# Mutations in a helical minibinder against ribosome-recycling factor

The target is a Bacteroidota ribosome-recycling factor, a protein that helps disassemble ribosomes after translation. The site is a largely helical surface of aromatic, polar and charged side chains, faced by two helices of a 65-residue minibinder.

Target sequence: MLDDCQFVYDFAQEGMEKALEHLEKDFQKIRAGKATPDMLNGVIVDYYGTMTPISQTANVSTPDPRQIIVQPWDKSIIGLLEKAIIDANLGLNPQNEGEILRIKVPVVTEERRKELVKKAKSEAESSKIGVRNVRRSANDEAKKLEKDSVPEDDVKKLQDEIQKLTNGFIEKIDKIFEAKEKDIMTI

Starting binder: MSPEERREFRRRLMRYLRDALANIRRYSRQLDRAVRAGDIKRAKELAMEVGIQATLAKVKLRYMA

The predicted pose of the binder on its target:
Amino acid sequence: MLDDCQFVYDFAQEGMEKALEHLEKDFQKIRAGKATPDMLNGVIVDYYGTMTPISQTANVSTPDPRQIIVQPWDKSIIGLLEKAIIDANLGLNPQNEGEILRIKVPVVTEERRKELVKKAKSEAESSKIGVRNVRRSANDEAKKLEKDSVPEDDVKKLQDEIQKLTNGFIEKIDKIFEAKEKDIMTI
Amino acid sequence: MSPEERREFRRRLMRYLRDALANIRRYSRQLDRAVRAGDIKRAKELAMEVGIQATLAKVKLRYMA
């Protein structure tokens, strides 16, 4: 009884977690184009012979959402930083102003932002469909337990728990979408 | 749980595992046909079903360890 029902519940939970993880990965691909210091996190520079993350060689700041300022601790490496950013192939074109690099982040129009929200909504709805498909499969597995002499009351309780799990993941998806929508629309 | 009860539980899990593997084969064949027919919507649905059955198989194997 306990072990039989538990594996079905574990499957439902893990399957629904995977749907949520997939949604989160898809949302990482939807970018609003705002300047943040972490846009340069993967940039590595040859600092005195050692491959070093750019954040350890410069102050990286965003005075507003449209630009990133890179101020090297050692101004002699500003050219190396400029090259490293370009070579990272991030679509960023640093402007060398002598003691800082200024990177303009392309402006995303309100119309484009609305398009990104529609895309995020579509991905959220697909994730909900995935969660509901996991529920259906878990309920099919629960019905198999009745054929293998698991008491009907225990199977019914399992199905109720699967429904509670489903409702919780649907709510999580809604909250994740709402947060993404806010992030996309905030300038 | 007795040793006999534990063996019977594992036999049941083995049956359920074989069902999941059969579903993976069936959905994979259907997926291949959908891709060849250019039916991308159905192909996406079938790919999702394959993934669900793979998760089911993984959980069953974890309980058999």
């Amino acid at each position: 009884m306990l072990d039989d029902c538990q594996f079905v519940y574990d499957f439902a939970q893990e399957g629904m977690e995977k749907a949520l993880e997939h949604l989160e990965k898809d949302f990482q691909k939807i970018r609003a184009g705002k300047a943040t210091p972490d846009m340069l996190n993967g940039v590595i520079v040859d600092y005195y012979g050692t491959m070093t993350p750019i954040s350890q060689t410069a102050n990286v700041s965003t005075p507003d959402p449209r630009q990133i300022i890179v101020q090297p601790w050692d101004k002699s490496i500003i050219g190396l930083l400029e090259k490293a950013i370009i070579d990272a192939n991030l679509g960023l074109n640093p402007q060398n102003e002598g003691e800082i690099l200024r990177i303009k982040v392309p402006v995303v129009t309100e119309e484009r932002r609305k398009e990104l929200v529609k895309k995020a909504k579509s991905e959220a709805e697909s994730s909900k469909i995935g969660v509901r498909n996991v529920r259906r499969s878990a309920n099919d597995e629960a019905k198999k337990l009745e054929k293998d002499s698991v008491p009907e009351d225990d199977v019914k309780k399992l199905q109720d728990e699967i429904q509670k799990l489903t409702n919780g993941f649907i709510e999580k998806i809604d909250k994740i979408f709402e947060a993404k929508e806010k992030d996309i629309m905030t300038i | 749980m007795s040793p006999e009860e534990r063996r019977e539980f594992r036999r049941r899990l083995m049956r359920y595992l074989r069902d999941a593997l059969a579903n993976i084969r069936r959905y994979s064949r259907q997926l291949d046909r959908a891709v060849r027919a250019g039916d991308i919507k159905r192909a996406k649905e079938l790919a999702m079903e394959v993934g669900i059955q793979a998760t089911l198989a993984k959980v069953k194997l974890r309980y058999m360890a």

All structures and outcomes here are computed, and none comes from measurement. Each variant is made from and compared with the working design, the best binder up to that point.

## Leu13Phe, Met48Ser and Val59Leu

On binder helix 1, Leu13 touches target Phe7. On helix 2, Met48 rests against target Gly130 and Asn133, and Val59 against Phe7, Asp10 and Phe11. The predicted affinity of this variant trails that of the working design by a wide margin. No reliable binding geometry emerges. Two larger side chains may crowd target Phe7, but their effect is inseparable from shortening Met48.

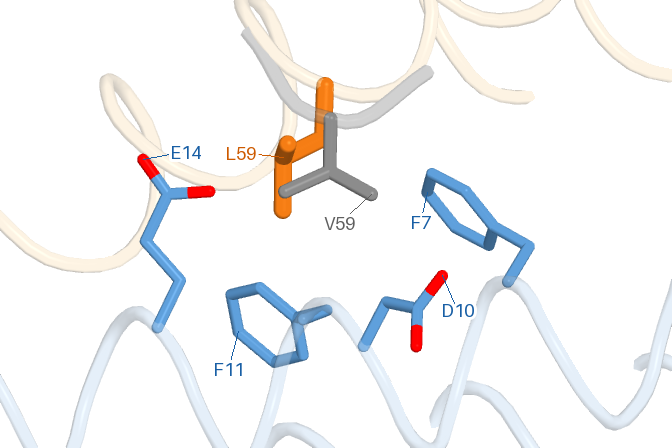
Val59Leu, with the old side chain gray, the new one orange, and target Phe7, Asp10, Phe11 and Glu14 blue. The close-ups each come from a single predicted structure, whose polar contacts are dashed; the description keeps to bonds found in a majority of the models.

## Tyr16Asn, Glu49Asp and Leu56Met

Tyr16 on binder helix 1 contacts target Phe7, Lys144 and Leu145 and hydrogen-bonds to Asp148. On helix 2, Glu49 pairs with target Arg136, and Leu56 touches target Phe11 and Glu141. The prediction is weaker binding. The variant's placement is uncertain, though losing the broad tyrosine ring is a plausible contributor.

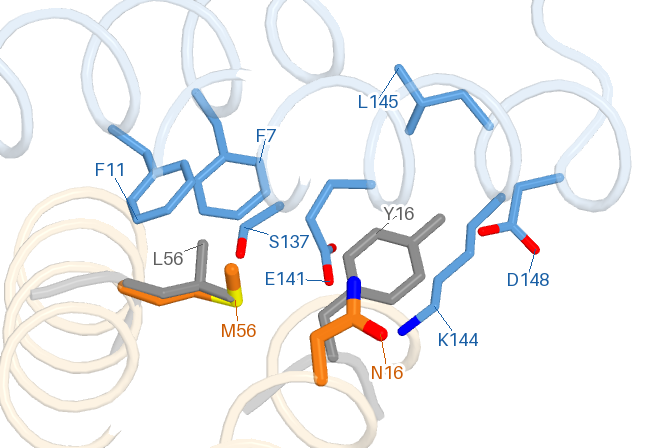
Tyr16Asn and Leu56Met with target Phe7, Phe11, Glu141 and Asp148.

## Glu49Asp and Leu56Lys

These mutations shorten the partner of target Arg136 and replace the leucine beside target Phe11 and Glu141. Modelled engagement of the target wanes. Asp49 keeps its salt bridge, and Lys56 adds bonds to target Ser137 and Glu141, but binder Tyr16 and Asp19 lose contact with target Lys144. Those losses may outweigh the gains.

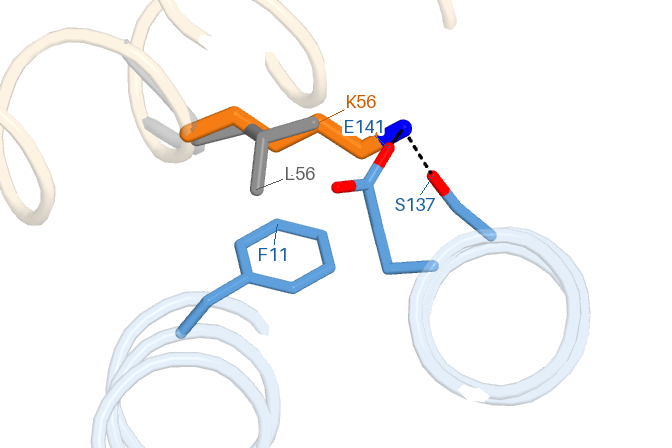
Leu56Lys with target Phe11, Ser137 and Glu141.

## Gly51Ser

Gly51 on binder helix 2 has no consistent target contact. With Gly51Ser, predicted affinity stays about where it was. The serine only grazes target Lys18, probably too lightly to matter, and is not kept.

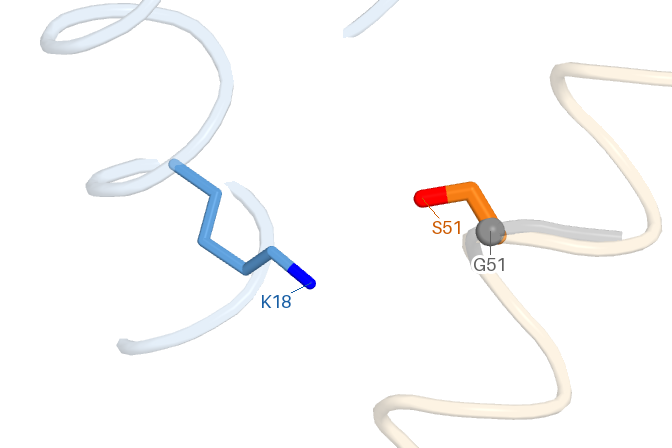
Gly51Ser with target Lys18.

## Asn23Asp and Tyr63His

Binder Asn23 has no steady partner, while Tyr63, late in helix 2, lies against target Gln6, Phe7 and Asp10. The mutations produce roughly equivalent predicted binding and are not adopted. Asp23 remains unengaged. His63 loses packing against Asp10 but preserves tyrosine's hydrogen bond to it and the other contacts, suggesting that a smaller polar ring suffices.

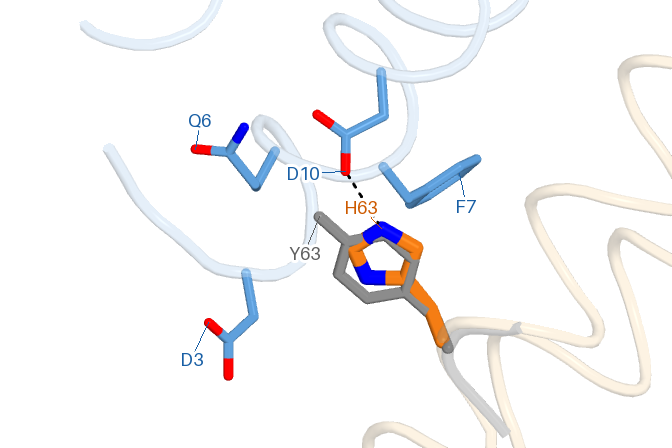
Tyr63His with target Gln6, Phe7 and Asp10.

## Pro3Glu

Pro3, at the start of binder helix 1, makes no lasting target contact. The variant is predicted to perform on par with the working design, which is retained. Glutamate also finds no partner, consistent with a position outside the interface.

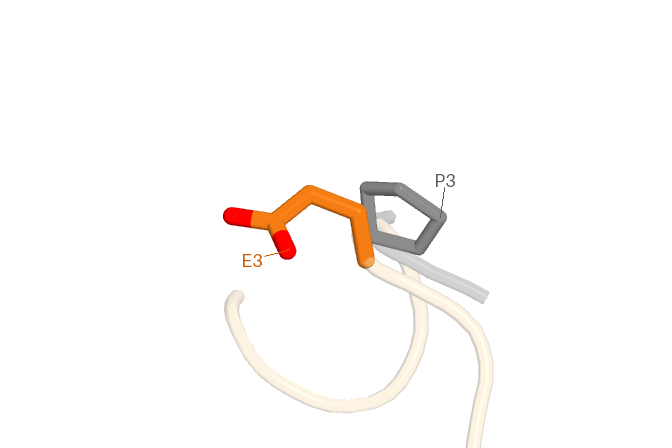
Pro3Glu, with no target residue near enough to draw.

## Asp19Gly, Lys58Glu and Tyr63Leu

Binder Asp19 pairs with target Lys144, Lys58 pairs with target Glu14 near Lys18, and Tyr63 hydrogen-bonds to target Asp10. The computed affinity falls far short of the working design's. The complex is poorly defined. Removing these bonding groups could contribute, as could placing flexible glycine in a helix.

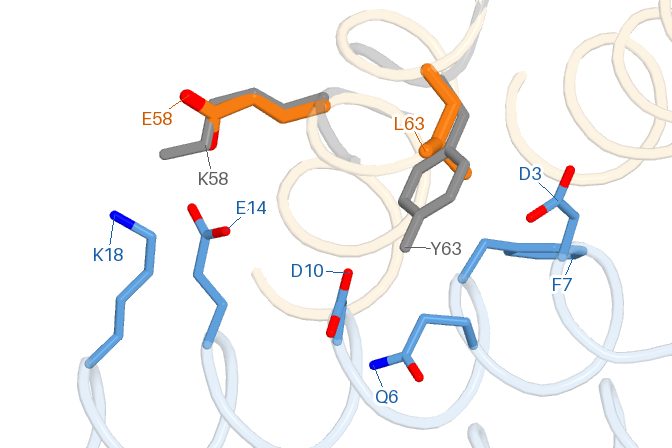
Tyr63Leu and Lys58Glu overlaid on the earlier design's pose, with target Phe7, Asp10, Glu14 and Lys18.

## Leu56Gln

Binder Leu56 sits against target Phe11 and Glu141, one aromatic and one charged. The prediction for Leu56Gln is tighter binding, and it enters the working design. Glutamine keeps both contacts and hydrogen-bonds to target Ser137, while binder Lys60 no longer lies close to target Lys144. The new bond and reduced repulsion probably help. The Leu56Lys variant shares both features, but loses the Asp19 salt bridge that survives here.

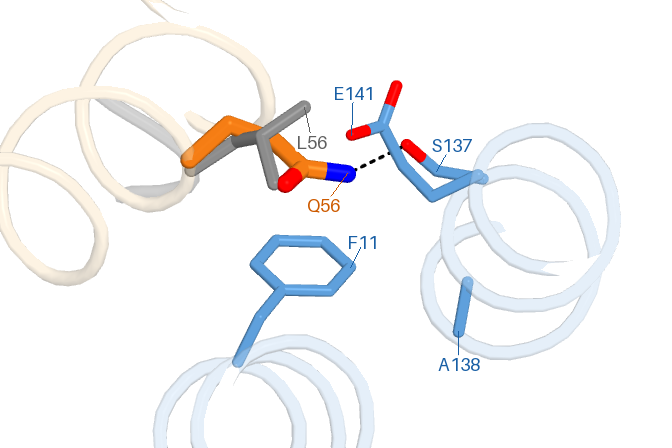
Leu56Gln with target Phe11, Ser137 and Glu141.

## Arg15Leu

Arg15 on binder helix 1 forms a salt bridge with target Asp148. With Arg15Leu, predicted affinity falls sharply. The binder has no dependable placement, and because this mutation stands alone, it suggests that the charge pair is an important anchor.

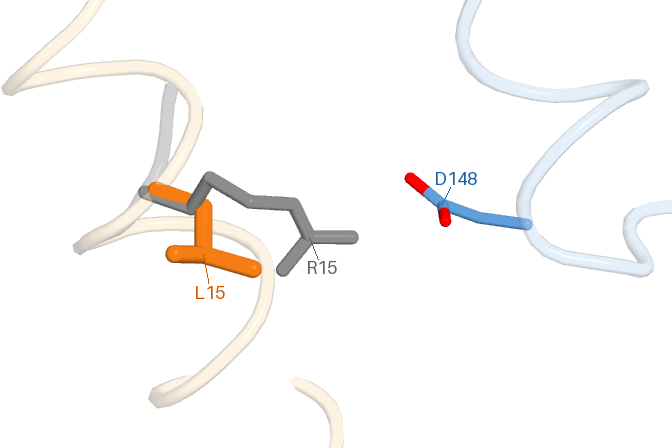
Arg15Leu overlaid on the earlier design's pose, with target Asp148.

## Val35Ala and Met48Gln

Binder Val35 has no regular target contact, while Met48 touches target Gly130 and Asn133. The mutations produce tighter predicted binding, and both are carried forward. Gln48 trades that packing for a hydrogen bond to Asn133, Ala35 stays unengaged, and binder Val59 loses contact with target Asp10. Pairing two amides is the likelier source of the gain, although neither mutation is tested alone.

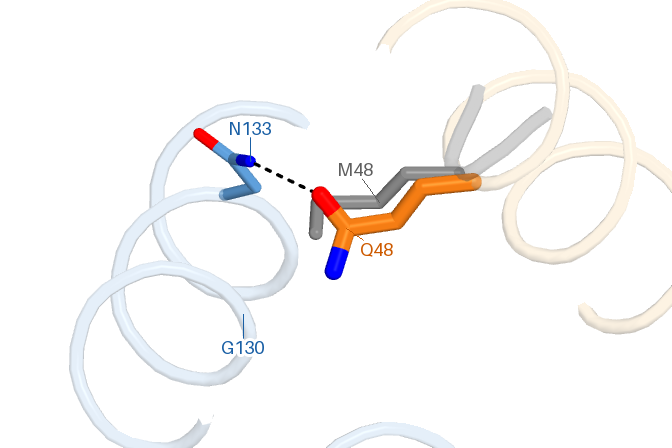
Met48Gln with target Gly130 and Asn133.

## Phe9Ile, Leu13Ile and Arg15Pro

Binder Phe9 touches target Asp3, Asp4 and Phe7, Leu13 also meets Phe7, and Arg15 pairs with target Asp148. The variant is predicted to perform far worse than the working design. Its contacts cannot be assigned with confidence. Proline removes the charge, as Arg15Leu does, and may also distort helix 1.

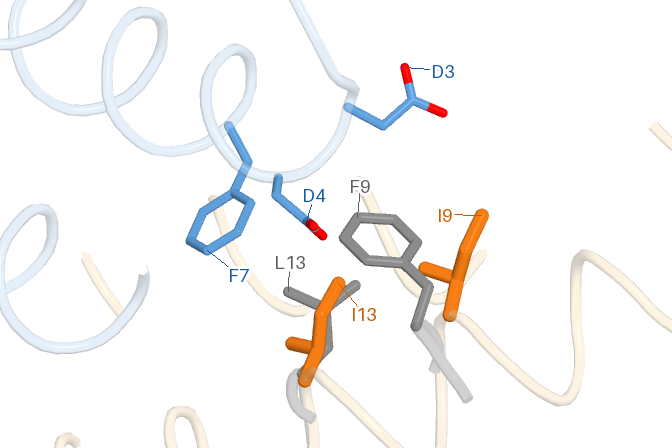
Phe9Ile and Leu13Ile overlaid on the earlier design's pose, with target Asp3, Asp4 and Phe7.

## Gln56Leu

Binder Gln56 contacts target Phe11 and Glu141 and hydrogen-bonds to Ser137. The predicted affinity conferred by this reversion lags far behind that of the working design. Leucine keeps the packing, but the hydrogen bond disappears and binder Lys60 again approaches target Lys144. Both changes plausibly contribute.

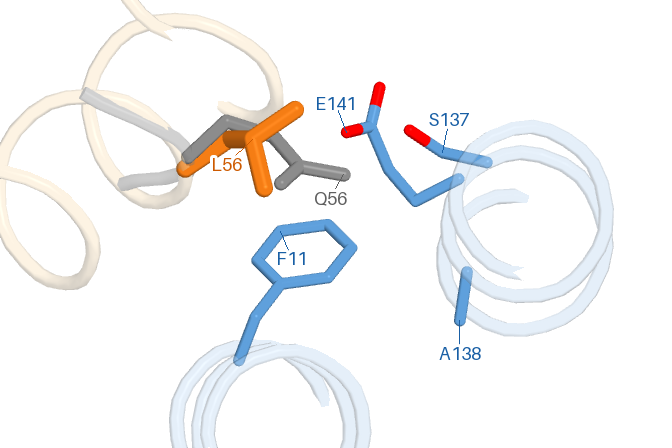
Gln56Leu with target Phe11, Ser137 and Glu141.

## Gln56Leu, Lys58Gln and Lys60Leu

The same reversion beside target Ser137 accompanies two lysine replacements. Binder Lys58 pairs with target Glu14 near Lys18, and binder Lys60 touches target Phe7 and pairs with Glu141. The prediction is improved binding, and all three mutations join the working design.

Leu56 packs as before, Gln58 hydrogen-bonds to target Lys18, and Leu60 retains the Phe7 contact. Binder Gln53 takes over the hydrogen bond to target Ser137. Two salt bridges go, but so do two positive charges facing target lysines. Leu56 may be acceptable because both of its apparent drawbacks are now offset, though credit belongs to the combination.

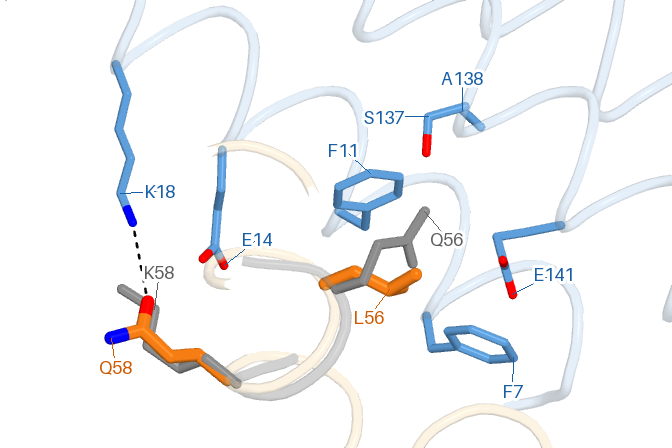
Gln56Leu and Lys58Gln with target Phe11, Glu14, Lys18, Ser137 and Glu141.

## Glu49Gln and Leu60Phe

Binder Glu49 pairs with target Arg136, and Leu60 rests against target Phe7. Modelled engagement weakens greatly. No clear docking arrangement emerges, so the lost charge, crowding by the larger ring, or both could be responsible.

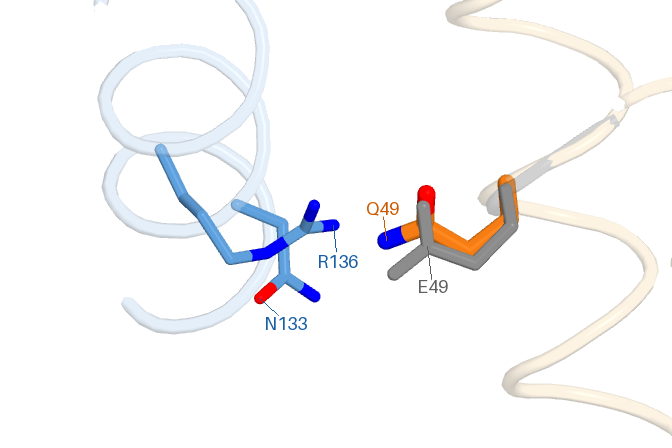
Glu49Gln overlaid on the earlier design's pose, with target Asn133 and Arg136.

## Phe9Met, Asp32Glu and Met64Ile

Binder Phe9 now touches target Asp3 and Asp4, while Asp32 and Met64 lack steady partners. Predicted affinity is essentially unchanged, and the mutations are not kept. Met9 reaches only Asp3 and the other two remain unengaged, suggesting that this edge does not require a ring.

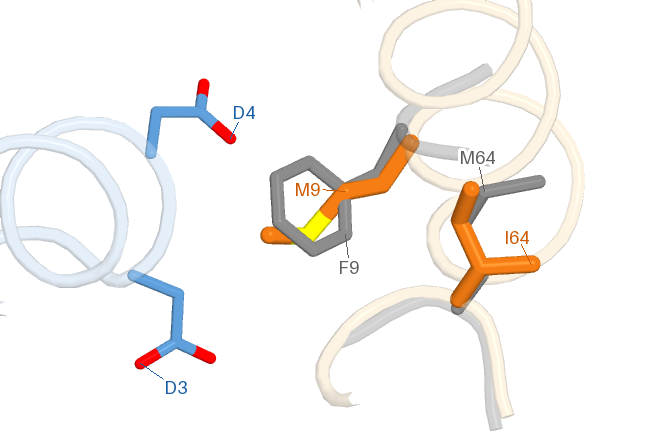
Phe9Met and Met64Ile with target Asp3 and Asp4.

## Glu49Phe, Leu56Asp and Tyr63Leu

Binder Glu49 pairs with target Arg136, Leu56 contacts target Phe11 and Glu141, and Tyr63 hydrogen-bonds to target Asp10. The mutations produce much looser predicted binding. The geometry is unreliable, but two polar bonding groups are gone, and Asp56 could repel Glu141.

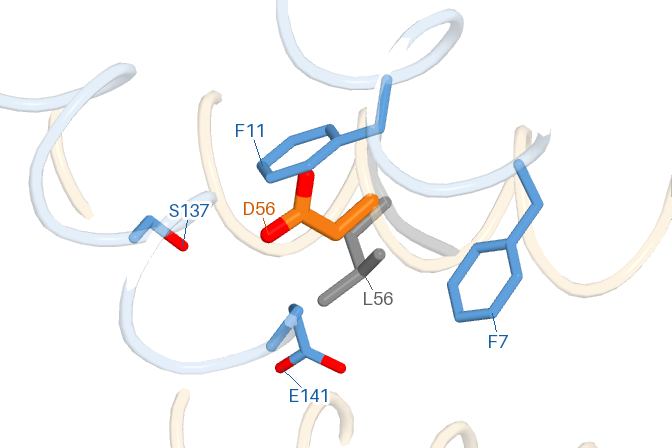
Leu56Asp overlaid on the earlier design's pose, with target Phe11, Ser137 and Glu141.

## Gln48Ser and Ile52Ala

Binder Gln48 hydrogen-bonds to target Asn133, and Ile52 nestles among target Phe11, Asn133 and Val134. The variant is predicted to perform much worse than the working design. It cannot be placed with confidence. Serine may be too short to reach Asn133, and alanine may leave a hydrophobic gap.

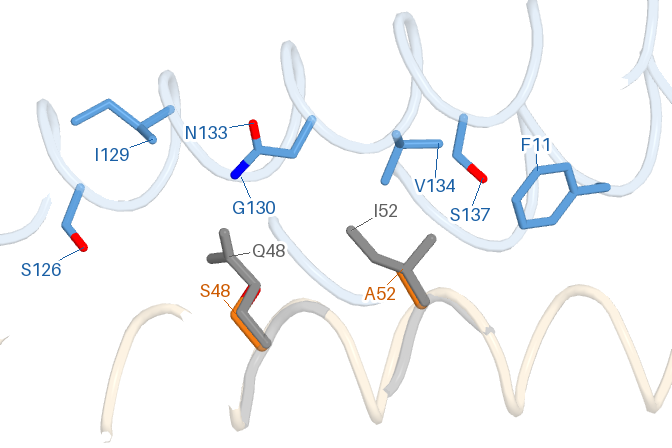
Ile52Ala and Gln48Ser overlaid on the earlier design's pose, with target Phe11, Asn133 and Val134.

## The final design and what the predictions favor

The best design carries Val35Ala, Met48Gln, Lys58Gln and Lys60Leu, with position 56 back at leucine. Its predicted binding is far better than that of the starting binder.

Final sequence: MSPEERREFRRRLMRYLRDALANIRRYSRQLDRAARAGDIKRAKELAQEVGIQATLAQVLLRYMA

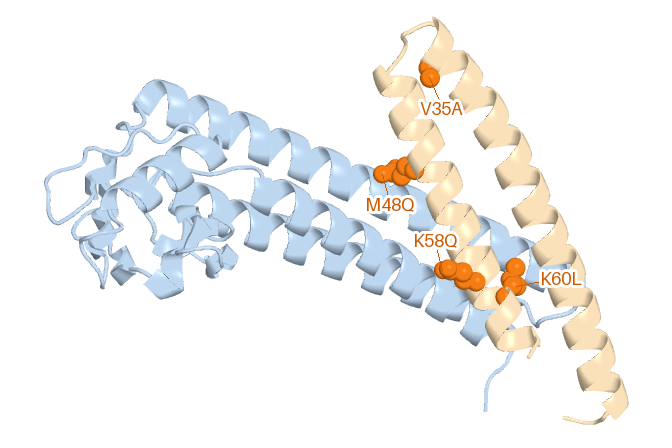
The final complex, with the target pale blue, the binder pale orange, and side chains that differ from the start as orange spheres.

The predictions favor a nonpolar center. Binder Leu13, Tyr16, Val59, Leu60 and Tyr63 cover target Phe7, while binder Ile52, Thr55, Leu56 and Val59 cover target Phe11. Position 63 appears to suit a ring that can hydrogen-bond to target Asp10.

Around this center they favor complementary charges, most clearly binder Arg15 against target Asp148. Binder Arg12, Asp19, Glu49 and Arg62 pair with target Asp4, Lys144, Arg136 and Glu14, respectively, though none is tested alone. Neutral amides appear to suit the other polar sites: glutamine at 48 for target Asn133, at 58 for Lys18, and at 53 or 56 for Ser137.

The predictions disfavor removing Arg15, or combining Leu56 with lysines at 58 and 60. With less certainty, because the mutations come in groups, they also disfavor shrinking Tyr16 or Ile52, adding bulk around target Phe7, neutralizing Glu49, placing an acid at 56, and putting glycine or proline within helix 1.